The binder covers a mixed surface on an HTH crp-type domain-containing protein from Chloroflexota: a set of strands rich in charged side chains, the loops beside them, and an aromatic patch on a neighboring helix. All structures and binding effects described here are computed, and none has been measured.

Target sequence: MSTTPGWTFITNHGLVLSYIFHNTKSTAREIANYVGVTERTTHKIISDLESAGYIERRKRGRRNIYRVDPTLPLRHHTKQDILVEEVLEALTTKTIDVVRAATEQQLA

The starting antibody Fv, numbered sequentially along each chain: VH: QVQLVQSGAEVKKPGASVKVSCKAFGYTFTDYYIHWVRQAPGQGLEWVGWINPKDGDTNYAQKFQGRVTMTRDTSISTAYMELSRLRSDDTAVYYCARQLRLFIEDIIWGQGTMVTVSS VL: DIQMTQSPSSVSASVGDRVTIACRASESIYDSLNWYQQRPGKAPQLLIYAADILQSGVPSRFSGSGSGTDFTLTINSLQPEDFATYYCQQDYIRTWTFGGGTKLEIK

Co-folded model of the target and the binder:
């Protein structure tokens, strides 16, 4: 049985970055479950983000504490005039956004 | 042992400049930002700015733009803050403190330097 | 320019009391909010960082809560050594802003 070919508007790196920005005290398992990848893939993504300077981490017990630098530009060469903060604000799912989307669908 | 040791108290007249030093011990000086914070007698804490000792980059609070200059000498692990055109309301204790990039929990404060500006 | 509004400016309390101190940011700082204790003539000492993490060696009677713009420091069962001045401080993007301070005095 084939699975539907998967793609997302936001890469797994973007999803991890967004998650840890809003959930700075997370385990690798929590991040992996949110993104829908393995813990091994999660560790690789975190390492990539850290080596590029987008995040820093500290271990506290079984959790990490993350800090994201929201003032850095996006990585893609066509989007380097856009800050990480701008994308992270757009990716924040709020109760208001969910309610608004449901209300608009109901009215349509 | 990790510590920041600051230069001694200064007494200055209005219009002069003061340069306070902050010498780092027991850690890699270039790994940590150095912040400067002041506190007037009986008043709260006020951020002045930071310097990154690795490259000398600085960021000053808007209130101090044009009057403060932060420098460092990595060969002696020392940061400096110079405040010019002093006035009586610059009388304060000036602290240096370190920050490891985006994390604060490794903060160490210097002992403070009293700067008195009086006619 | 992120502004930090701290209240109250002073509190009179007795040993054993519970005290809360509030801090409000002018815009979201997420959890980049720290709490300091300062005794007269001394540099500030970090109590809590990242809104709710106790610094090593800080008694468990201190706690922090909040995120976004509204934050609280709570001291349960005040001890004689807790009478000092308390500051909140944001460090969201390495720029710092301190609250105005809360002087906690013995009643």
């Amino acid at each position: 049985m084939s699975t539907t070919p998967g793609w997302t508007f936001i890469t797994n790196h973007g999803l991890v970055l967004s998650y840890i920005f809003h959930n700075t005290k997370s385990t690798a398992r929590e991040i992996a479950n949110y993104v829908g990848v393995t813990e091994r893939t999660t560790h690789k993504i975190i390492s990539d983000l850290e080596s590029a300077g987008y995040i820093e981490r500290r271990k506290r017990g079984r959790r990490n504490i993350y800090r994201v630098d929201p003032t850095l530009p996006l990585r893609h060469h066509t989007k380097q005039d856009i800050l990480v903060e701008e994308v992270l604000e757009a990716l924040t799912t709020k109760t208001i956004d969910v309610v608004r989307a449901a209300t608009e669908q109901q009215l349509a | 042992q990790v510590q920041l040791v600051q230069s001694g108290a200064e007494v200055k007249k209005p219009g002069a400049s003061v340069k306070v030093s902050c010498k780092a011990f027991g850690y890699t000086f270039t790994d940590y930002y150095i912040h400067w914070v002041r506190q007037a007698p009986g008043q709260g804490l006020e951020w002045v700015g930071w310097i990154n000792p690795k490259d000398g980059d600085t960021n000053y609070a808007q209130k101090f733009q044009g009057r403060v200059t932060m420098t460092r000498d990595t060969s002696i692990s020392t940061a400096y803050m110079e405040l010019s055109r002093l006035r009586s309301d610059d009388t304060a204790v000036y602290y240096c403190a370190r920050q490891l990039r985006l994390f604060i929990e490794d903060i160490i404060w210097g002992q403070g330097t009293m700067v008195t500006v009086s006619s | 320019d992120i502004q930090m509004t701290q209240s109250p400016s002073s509190v009179s309390a007795s040993v054993g009391d519970r005290v809360t101190i509030a801090c409000r940011a002018s815009e979201s700082i997420y959890d980049s909010l720290n709490w300091y204790q300062q005794r007269p003539g001394k540099a500030p000492q970090l109590l809590i960082y990242a809104a709710d993490i106790l610094q090593s060696g800080v008694p468990s009677r201190f706690s922090g809560s909040g995120s976004g713009t509204d934050f609280t420091l709570t001291i349960n069962s005040l001890q004689p050594e807790d009478f000092a001045t308390y500051y909140c401080q944001q460090d969201y993007i390495r720029t710092w802003t301190f609250g105005g301070g809360t002087k906690l005095e013995i009643k």

At the outset, heavy-chain CDR-H3 lies along the target strands around E56 and R67. The light-chain loops reach target F21 and H22 on the helix, and T24, K25, D69 and P70 in the loops.

## Candidate 1: heavy-chain 102

Heavy-chain L102->H is predicted to weaken binding. Leucine rests against target E56, R67, V68 and D69 and makes a backbone hydrogen bond to E56. Histidine keeps only R67 and D69, suggesting that a polar ring fits poorly. Light-chain R94 also loses its salt bridge to target D69, although heavy-chain D106 gains one to target R58.

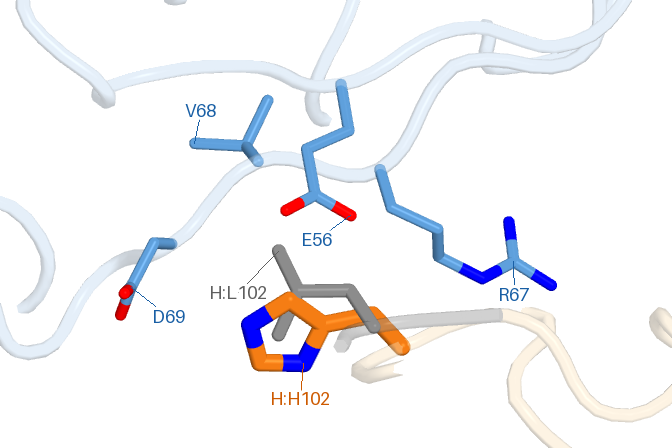
Heavy-chain L102->H, with the old side chain in gray, the new one in orange, and target E56, R67, V68 and D69 in blue. The close-ups each come from a single predicted structure, whose polar contacts are dashed; the text goes by what most predictions agree on, which may be fewer bonds.

## Candidate 2: light-chain 53

Light-chain I53->Y leaves predicted binding about the same. Tyrosine preserves isoleucine's contacts with target K25 and I65 and extends to R60. There appears to be room for a ring but little reward, and the working design keeps isoleucine.

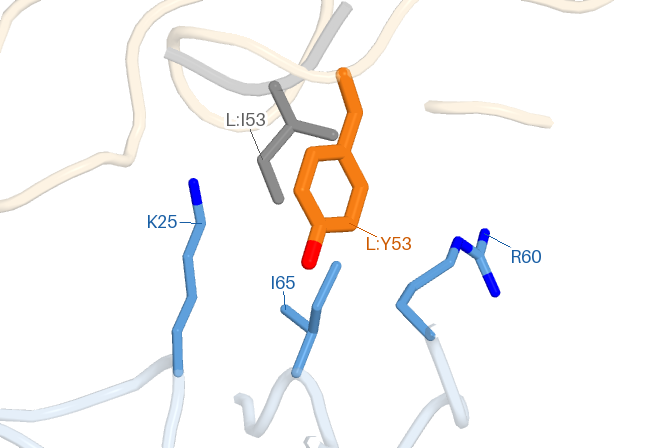
Light-chain I53->Y beside target K25, R60 and I65.

## Candidate 3: heavy-chain 101 to 103

Together, heavy-chain R101->Y, L102->V and F103->P are predicted to weaken binding greatly. The original residues supply a salt bridge to target E56 and broad packing across the strands, whereas the candidate cannot be placed reliably. Losing a charge, shrinking the hydrophobic side chains and constraining the backbone with proline could each contribute.

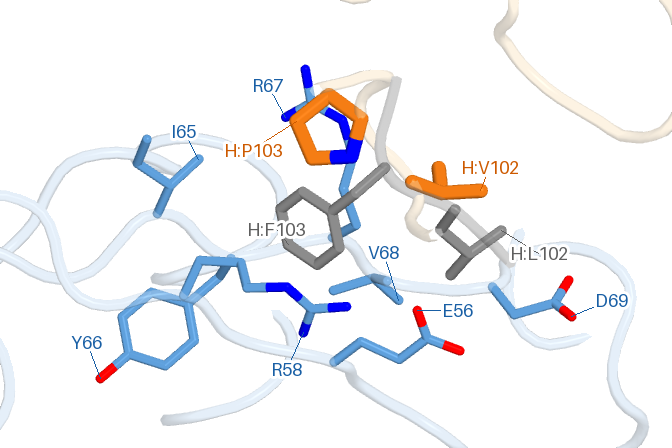
Heavy-chain L102->V and F103->P, laid onto the earlier design's pose, near target E56, R58, R67 and D69.

## Candidate 4: light-chain 31 and 53

Light-chain D31->W with I53->W is predicted to weaken binding. The aspartate hydrogen-bonds to target T24 and pairs with K25 and R67, while the isoleucine lies against K25 and I65. Where the tryptophans sit is uncertain, but neither can replace a negative charge facing this basic patch.

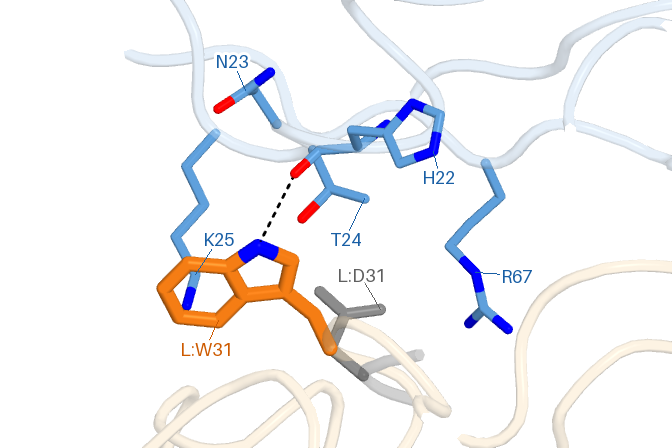
Light-chain D31->W near target H22, T24, K25 and R67.

## Candidate 5: heavy-chain 103, light-chain 30

Heavy-chain F103->I with light-chain Y30->R is predicted to strengthen binding. Isoleucine gives up target I65 and Y66 but stays against E56, R57, R58 and R67, and both it and heavy-chain R101 gain backbone hydrogen bonds to target E56. The light-chain arginine keeps target F21 and loses H22.

A smaller side chain may let CDR-H3 settle around target E56, though neither change is tested alone. Both enter the working design.

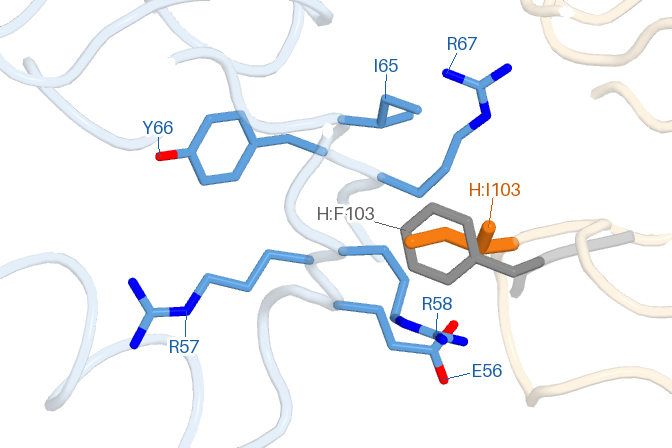
Heavy-chain F103->I among target E56, R57, R58, I65, Y66 and R67.

## Candidate 6: heavy-chain 101, light-chain 31

Combining heavy-chain R101->I and light-chain D31->L is predicted to weaken binding sharply. In the working design, the arginine now pairs with target D69 and makes hydrogen bonds to G53 and E56, while the aspartate engages target T24, K25 and R67. The candidate has no dependable placement, plausibly because hydrocarbon side chains leave those target charges without partners.

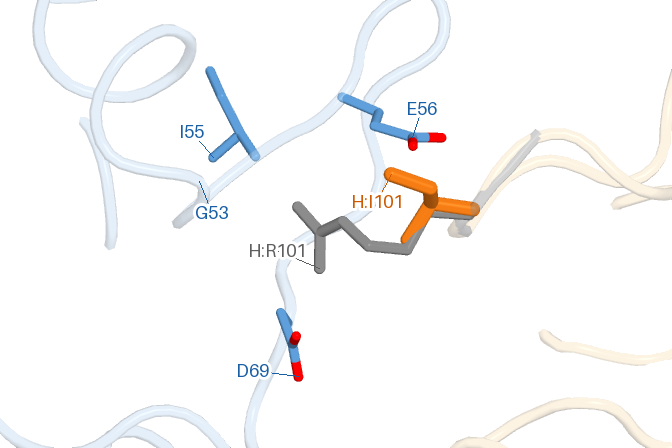
Heavy-chain R101->I with target G53, I55, E56 and D69.

## Candidate 7: heavy-chain 101, light-chain 31

Heavy-chain R101->K, paired with light-chain D31->L, is also predicted to weaken binding sharply. Again the binding geometry is unresolved. Lysine could in principle still pair with target D69, but keeping that charge does not rescue the combination. The cost may lie in losing the aspartate's salt bridges, arginine's broader hydrogen-bonding group, or both.

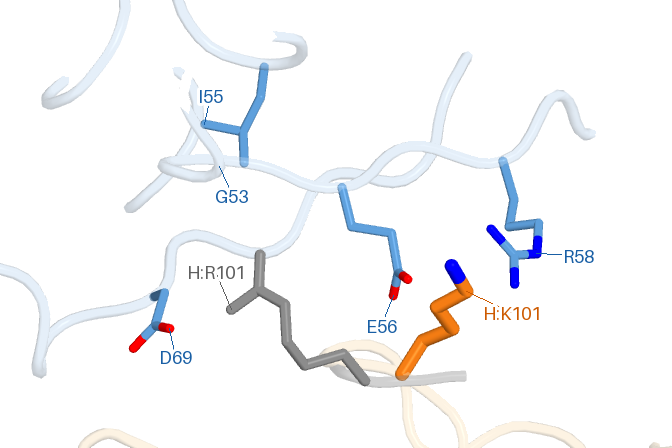
Heavy-chain R101->K with target G53, E56, R58 and D69.

## Candidate 8: light-chain 32

With light-chain S32->Y, predicted binding is essentially unchanged. Serine only grazes target R67, whereas tyrosine lies against it. Aromatic rings often pair well with arginine, but here the added contact brings no clear benefit, and serine stays.

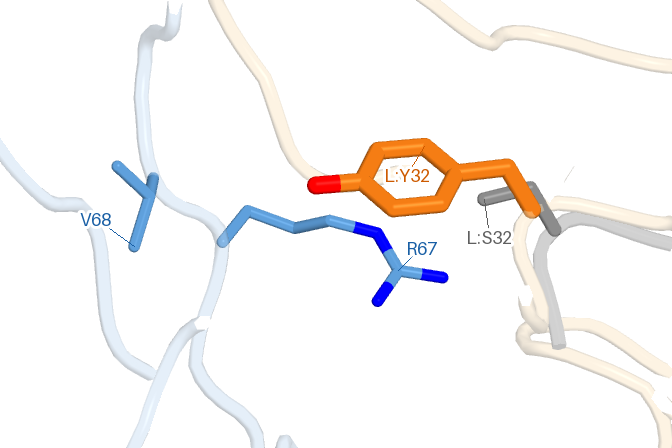
Light-chain S32->Y next to target R67 and V68.

## Candidate 9: heavy-chain 103, light-chain 32

Heavy-chain I103->Y plus light-chain S32->D is predicted to weaken binding severely. No trustworthy arrangement of the complex emerges. Tyrosine may crowd the place where isoleucine meets target E56 through R58, or aspartate may be poorly accommodated where serine skims target R67, right beside the already acidic light-chain D31.

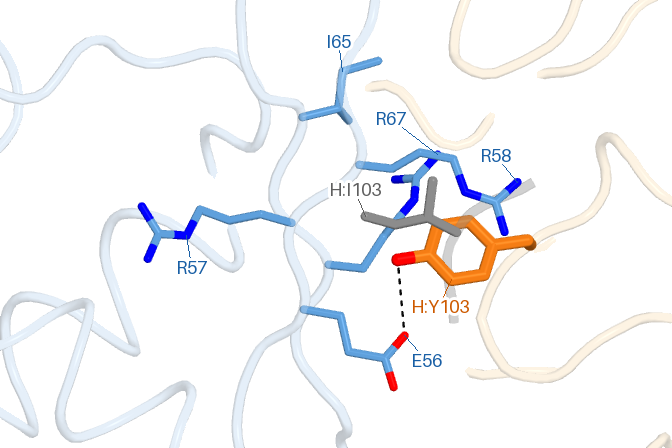
Heavy-chain I103->Y near target E56, R57, R58, I65 and R67.

## Candidate 10: light-chain 50 and 53

The CDR-L2 pair of light-chain A50->Y and I53->Y is predicted to weaken binding greatly. Position 50 trades a backbone hydrogen bond to target K25 for contact with R67, while position 53 keeps its partners. Target R67 gains bonds to heavy-chain L102 and light-chain D91, but light-chain D31 and R94 lose their salt bridges.

Since I53->Y alone is neutral in an earlier background, suspicion falls on bulk at position 50 disturbing the charge network.

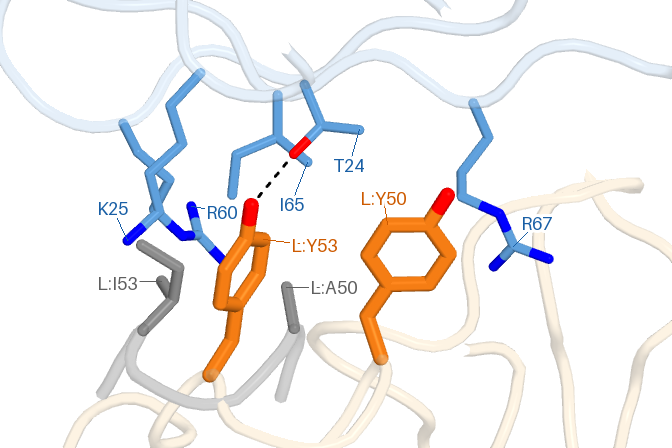
Light-chain A50->Y and I53->Y with target T24, K25, R60, I65 and R67.

## Candidate 11: heavy-chain 102, light-chain 49 and 94

Heavy-chain L102->I, made with light-chain Y49->V and R94->K, is predicted to weaken binding by a wide margin. Isoleucine retains leucine's partners, and lysine still pairs with target D69. The clearest loss is at framework position 49, where valine drops the hydrogen bond to target R60 and scarcely reaches I65, though light-chain I53 picks up contact with R60. These modest differences do not explain so large an effect.

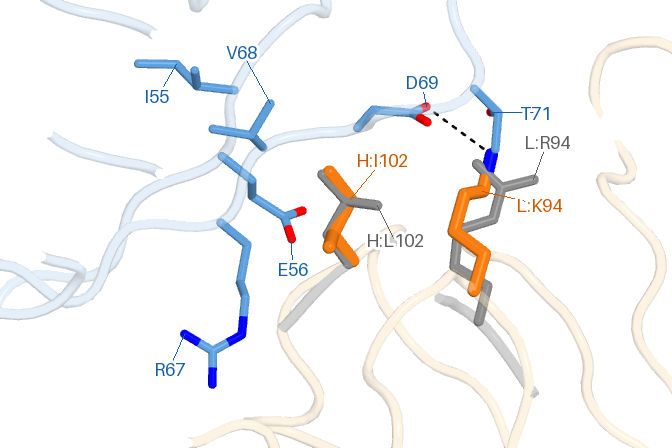
Heavy-chain L102->I and light-chain R94->K near target E56, R67, D69 and T71.

## Candidate 12: heavy-chain 99, light-chain 30 and 32

Heavy-chain Q99->T with light-chain R30->Y and S32->Y is predicted to strengthen binding. The restored light-chain Y30 covers target H22 as well as F21. Light-chain Y32 contacts target F21 and R67 and hydrogen-bonds to the V68 backbone, and light-chain Y92 also meets F21. Heavy-chain position 99 has no persistent target contact before or after.

Light-chain Y32 reaches more of the target than in candidate 8, so the tyrosines may cooperate around F21, although an indirect effect of threonine remains possible. The working design takes all three changes.

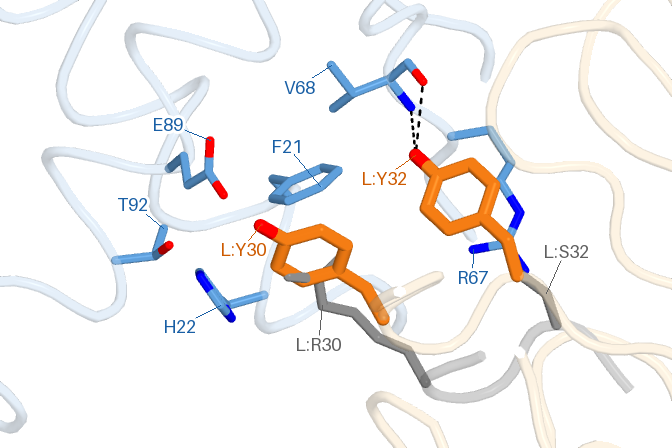
Light-chain R30->Y and S32->Y with target F21, H22, R67 and V68.

## Candidate 13: heavy-chain 100, light-chain 33 and 94

Heavy-chain L100->Y with light-chain L33->E and R94->K makes little difference to predicted binding. Tyrosine exchanges contact with target E56 for a hydrogen bond to R58, which loses its salt bridge to heavy-chain D106. Glutamate only brushes target R67, and lysine maintains the pairing with D69. None is adopted, but the result suggests that R94->K is not the main problem in candidate 11.

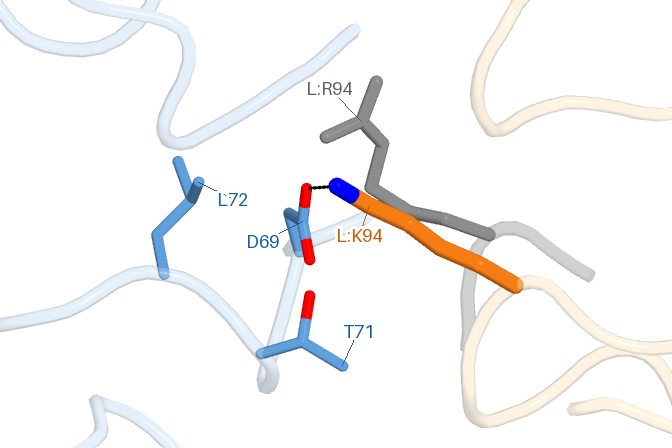
Light-chain R94->K beside target D69, T71 and L72.

## Candidate 14: light-chain 30 and 92

Light-chain Y30->F together with Y92->R is predicted to weaken binding. Phenylalanine still covers target F21 and H22, but arginine makes only glancing contact with F21 and P70, where tyrosine sits closely. Lost packing on this nonpolar patch is the likelier cause.

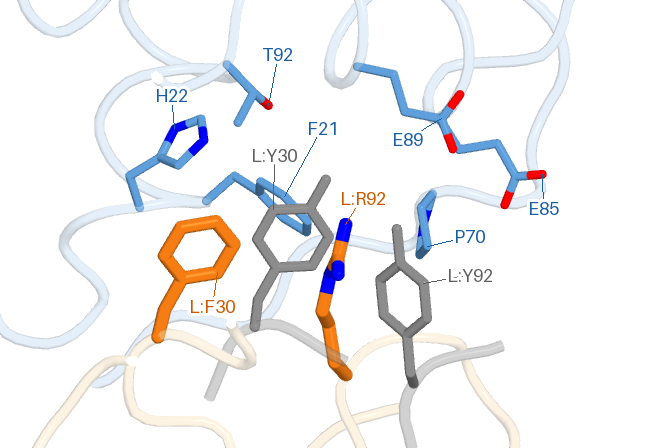
Light-chain Y30->F and Y92->R near target F21, H22, P70 and E85.

## Candidate 15: heavy-chain 102

On its own, heavy-chain L102->R is predicted to weaken binding. Arginine adds a salt bridge to target D69 and contact with P70 but leaves I55 and V68. Heavy-chain R101 loses its backbone hydrogen bond to target E56, and light-chain D31 its backbone bond to target R67. New contacts from heavy-chain Y33 and light-chain Y32 do not compensate. As with histidine, leucine's nonpolar fit seems worth more than added polar interactions.

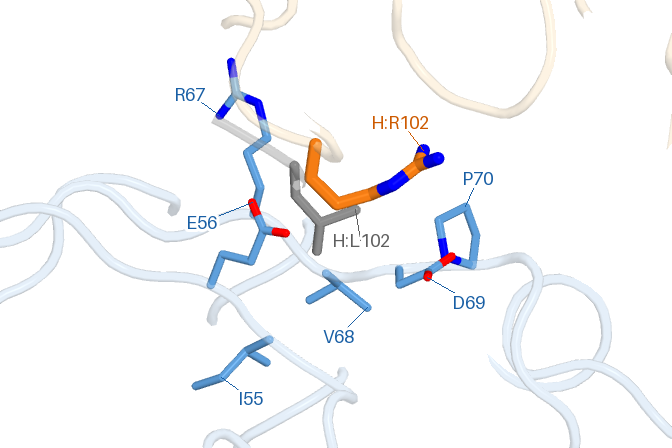
Heavy-chain L102->R among target I55, E56, R67, V68, D69 and P70.

## Candidate 16: heavy-chain 103, light-chain 92

Heavy-chain I103->T and light-chain Y92->F leave predicted binding roughly level. Threonine sheds isoleucine's packing but keeps the backbone hydrogen bond to target E56 and adds a side-chain one. Phenylalanine holds target F21 and P70 and reaches E85, suggesting that the ring matters more than the hydroxyl. The effects could also offset each other, and neither change is kept.

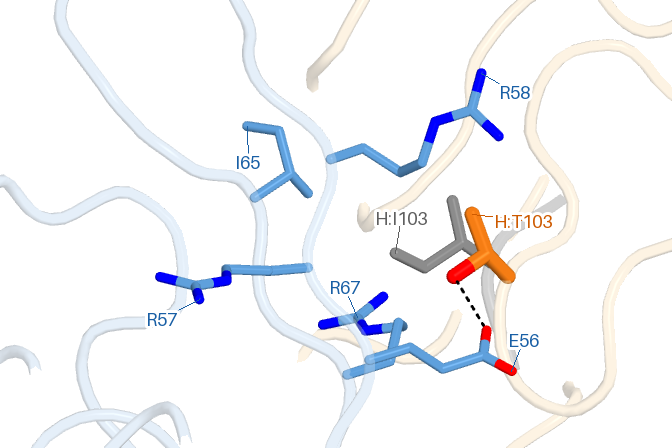
Heavy-chain I103->T with target E56, R57, R58, I65 and R67.

## Candidate 17: light-chain 52

Light-chain D52->W is predicted to strengthen binding. A salt bridge to target K25 gives way to packing against the same lysine, whose long hydrocarbon stem and charged tip can both suit an indole ring. Target R60 gains contact with heavy-chain E105 and a salt bridge to D106 while losing a backbone hydrogen bond to light-chain L54. Light-chain I53 also leaves target I65.

The gain belongs to this change, though it may arise partly through those shifts. Tryptophan joins the working design.

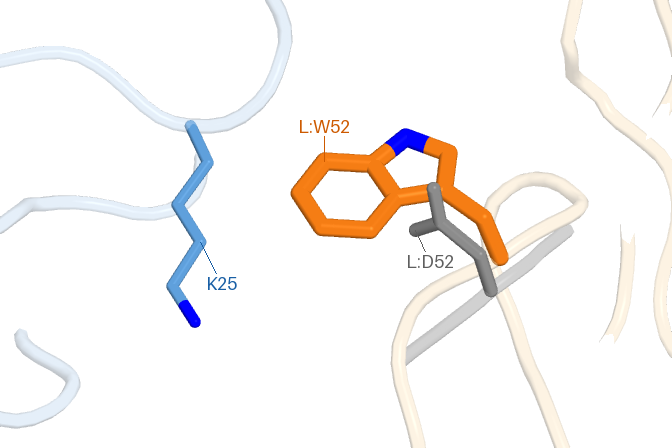
Light-chain D52->W beside target K25.

## Candidate 18: heavy-chain 102, light-chain 32

Heavy-chain L102->W with light-chain Y32->V is predicted to weaken binding greatly. Leucine and tyrosine both meet target R67 and V68, and their replacements yield no reliable complex. Tryptophan may be too large, while valine lacks both the ring that contacts target F21 and the hydroxyl for bonding to V68. The working design stands.

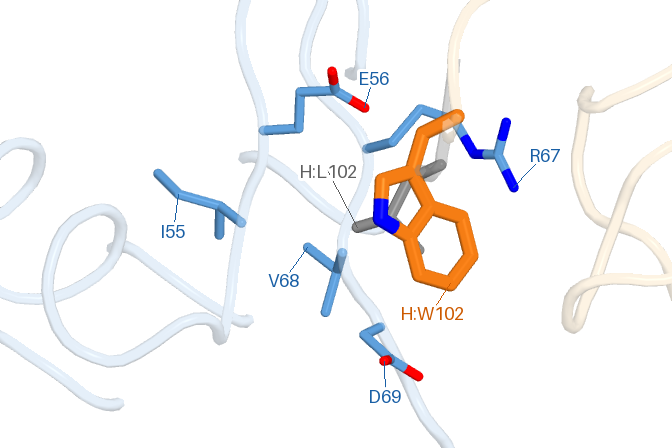
Heavy-chain L102->W near target I55, E56, R67, V68 and D69.

## The design and its target

The best design overall is candidate 17: VH: QVQLVQSGAEVKKPGASVKVSCKAFGYTFTDYYIHWVRQAPGQGLEWVGWINPKDGDTNYAQKFQGRVTMTRDTSISTAYMELSRLRSDDTAVYYCARTLRLIIEDIIWGQGTMVTVSS VL: DIQMTQSPSSVSASVGDRVTIACRASESIYDYLNWYQQRPGKAPQLLIYAAWILQSGVPSRFSGSGSGTDFTLTINSLQPEDFATYYCQQDYIRTWTFGGGTKLEIK

It differs from the start by heavy-chain Q99->T and F103->I and light-chain S32->Y and D52->W. Together these are predicted to strengthen binding greatly, and the interface is modelled with confidence.

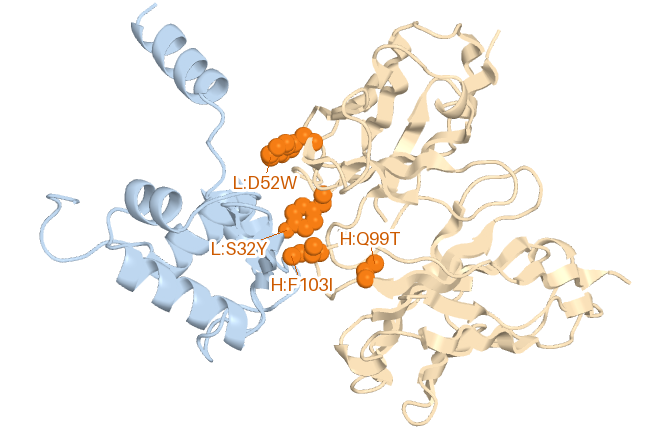
The whole final complex, with the target in pale blue, the binder in pale orange, and side chains that differ from the start as orange spheres.

Along the target strands, the predictions favor a CDR-H3 whose backbone at heavy-chain 101 to 103 bonds to target E56. Heavy-chain 102 does best as leucine, and 103 suits a compact residue such as isoleucine, with threonine tolerated in one pairing. Complementary charges surround this core: heavy-chain R101 and light-chain R94 face target D69, heavy-chain E105 and D106 face target R58 and R60, and light-chain D31 faces target R67.

Elsewhere, the predictions favor aromatic side chains, at light-chain 30, 32 and 92 around target F21 and as tryptophan at light-chain 52 against target K25. They argue directly against histidine or arginine at heavy-chain 102. On the less certain evidence of combined changes, they also discourage replacing heavy-chain R101 or light-chain D31, shrinking light-chain Y49, enlarging light-chain A50, and placing proline or tyrosine at heavy-chain 103.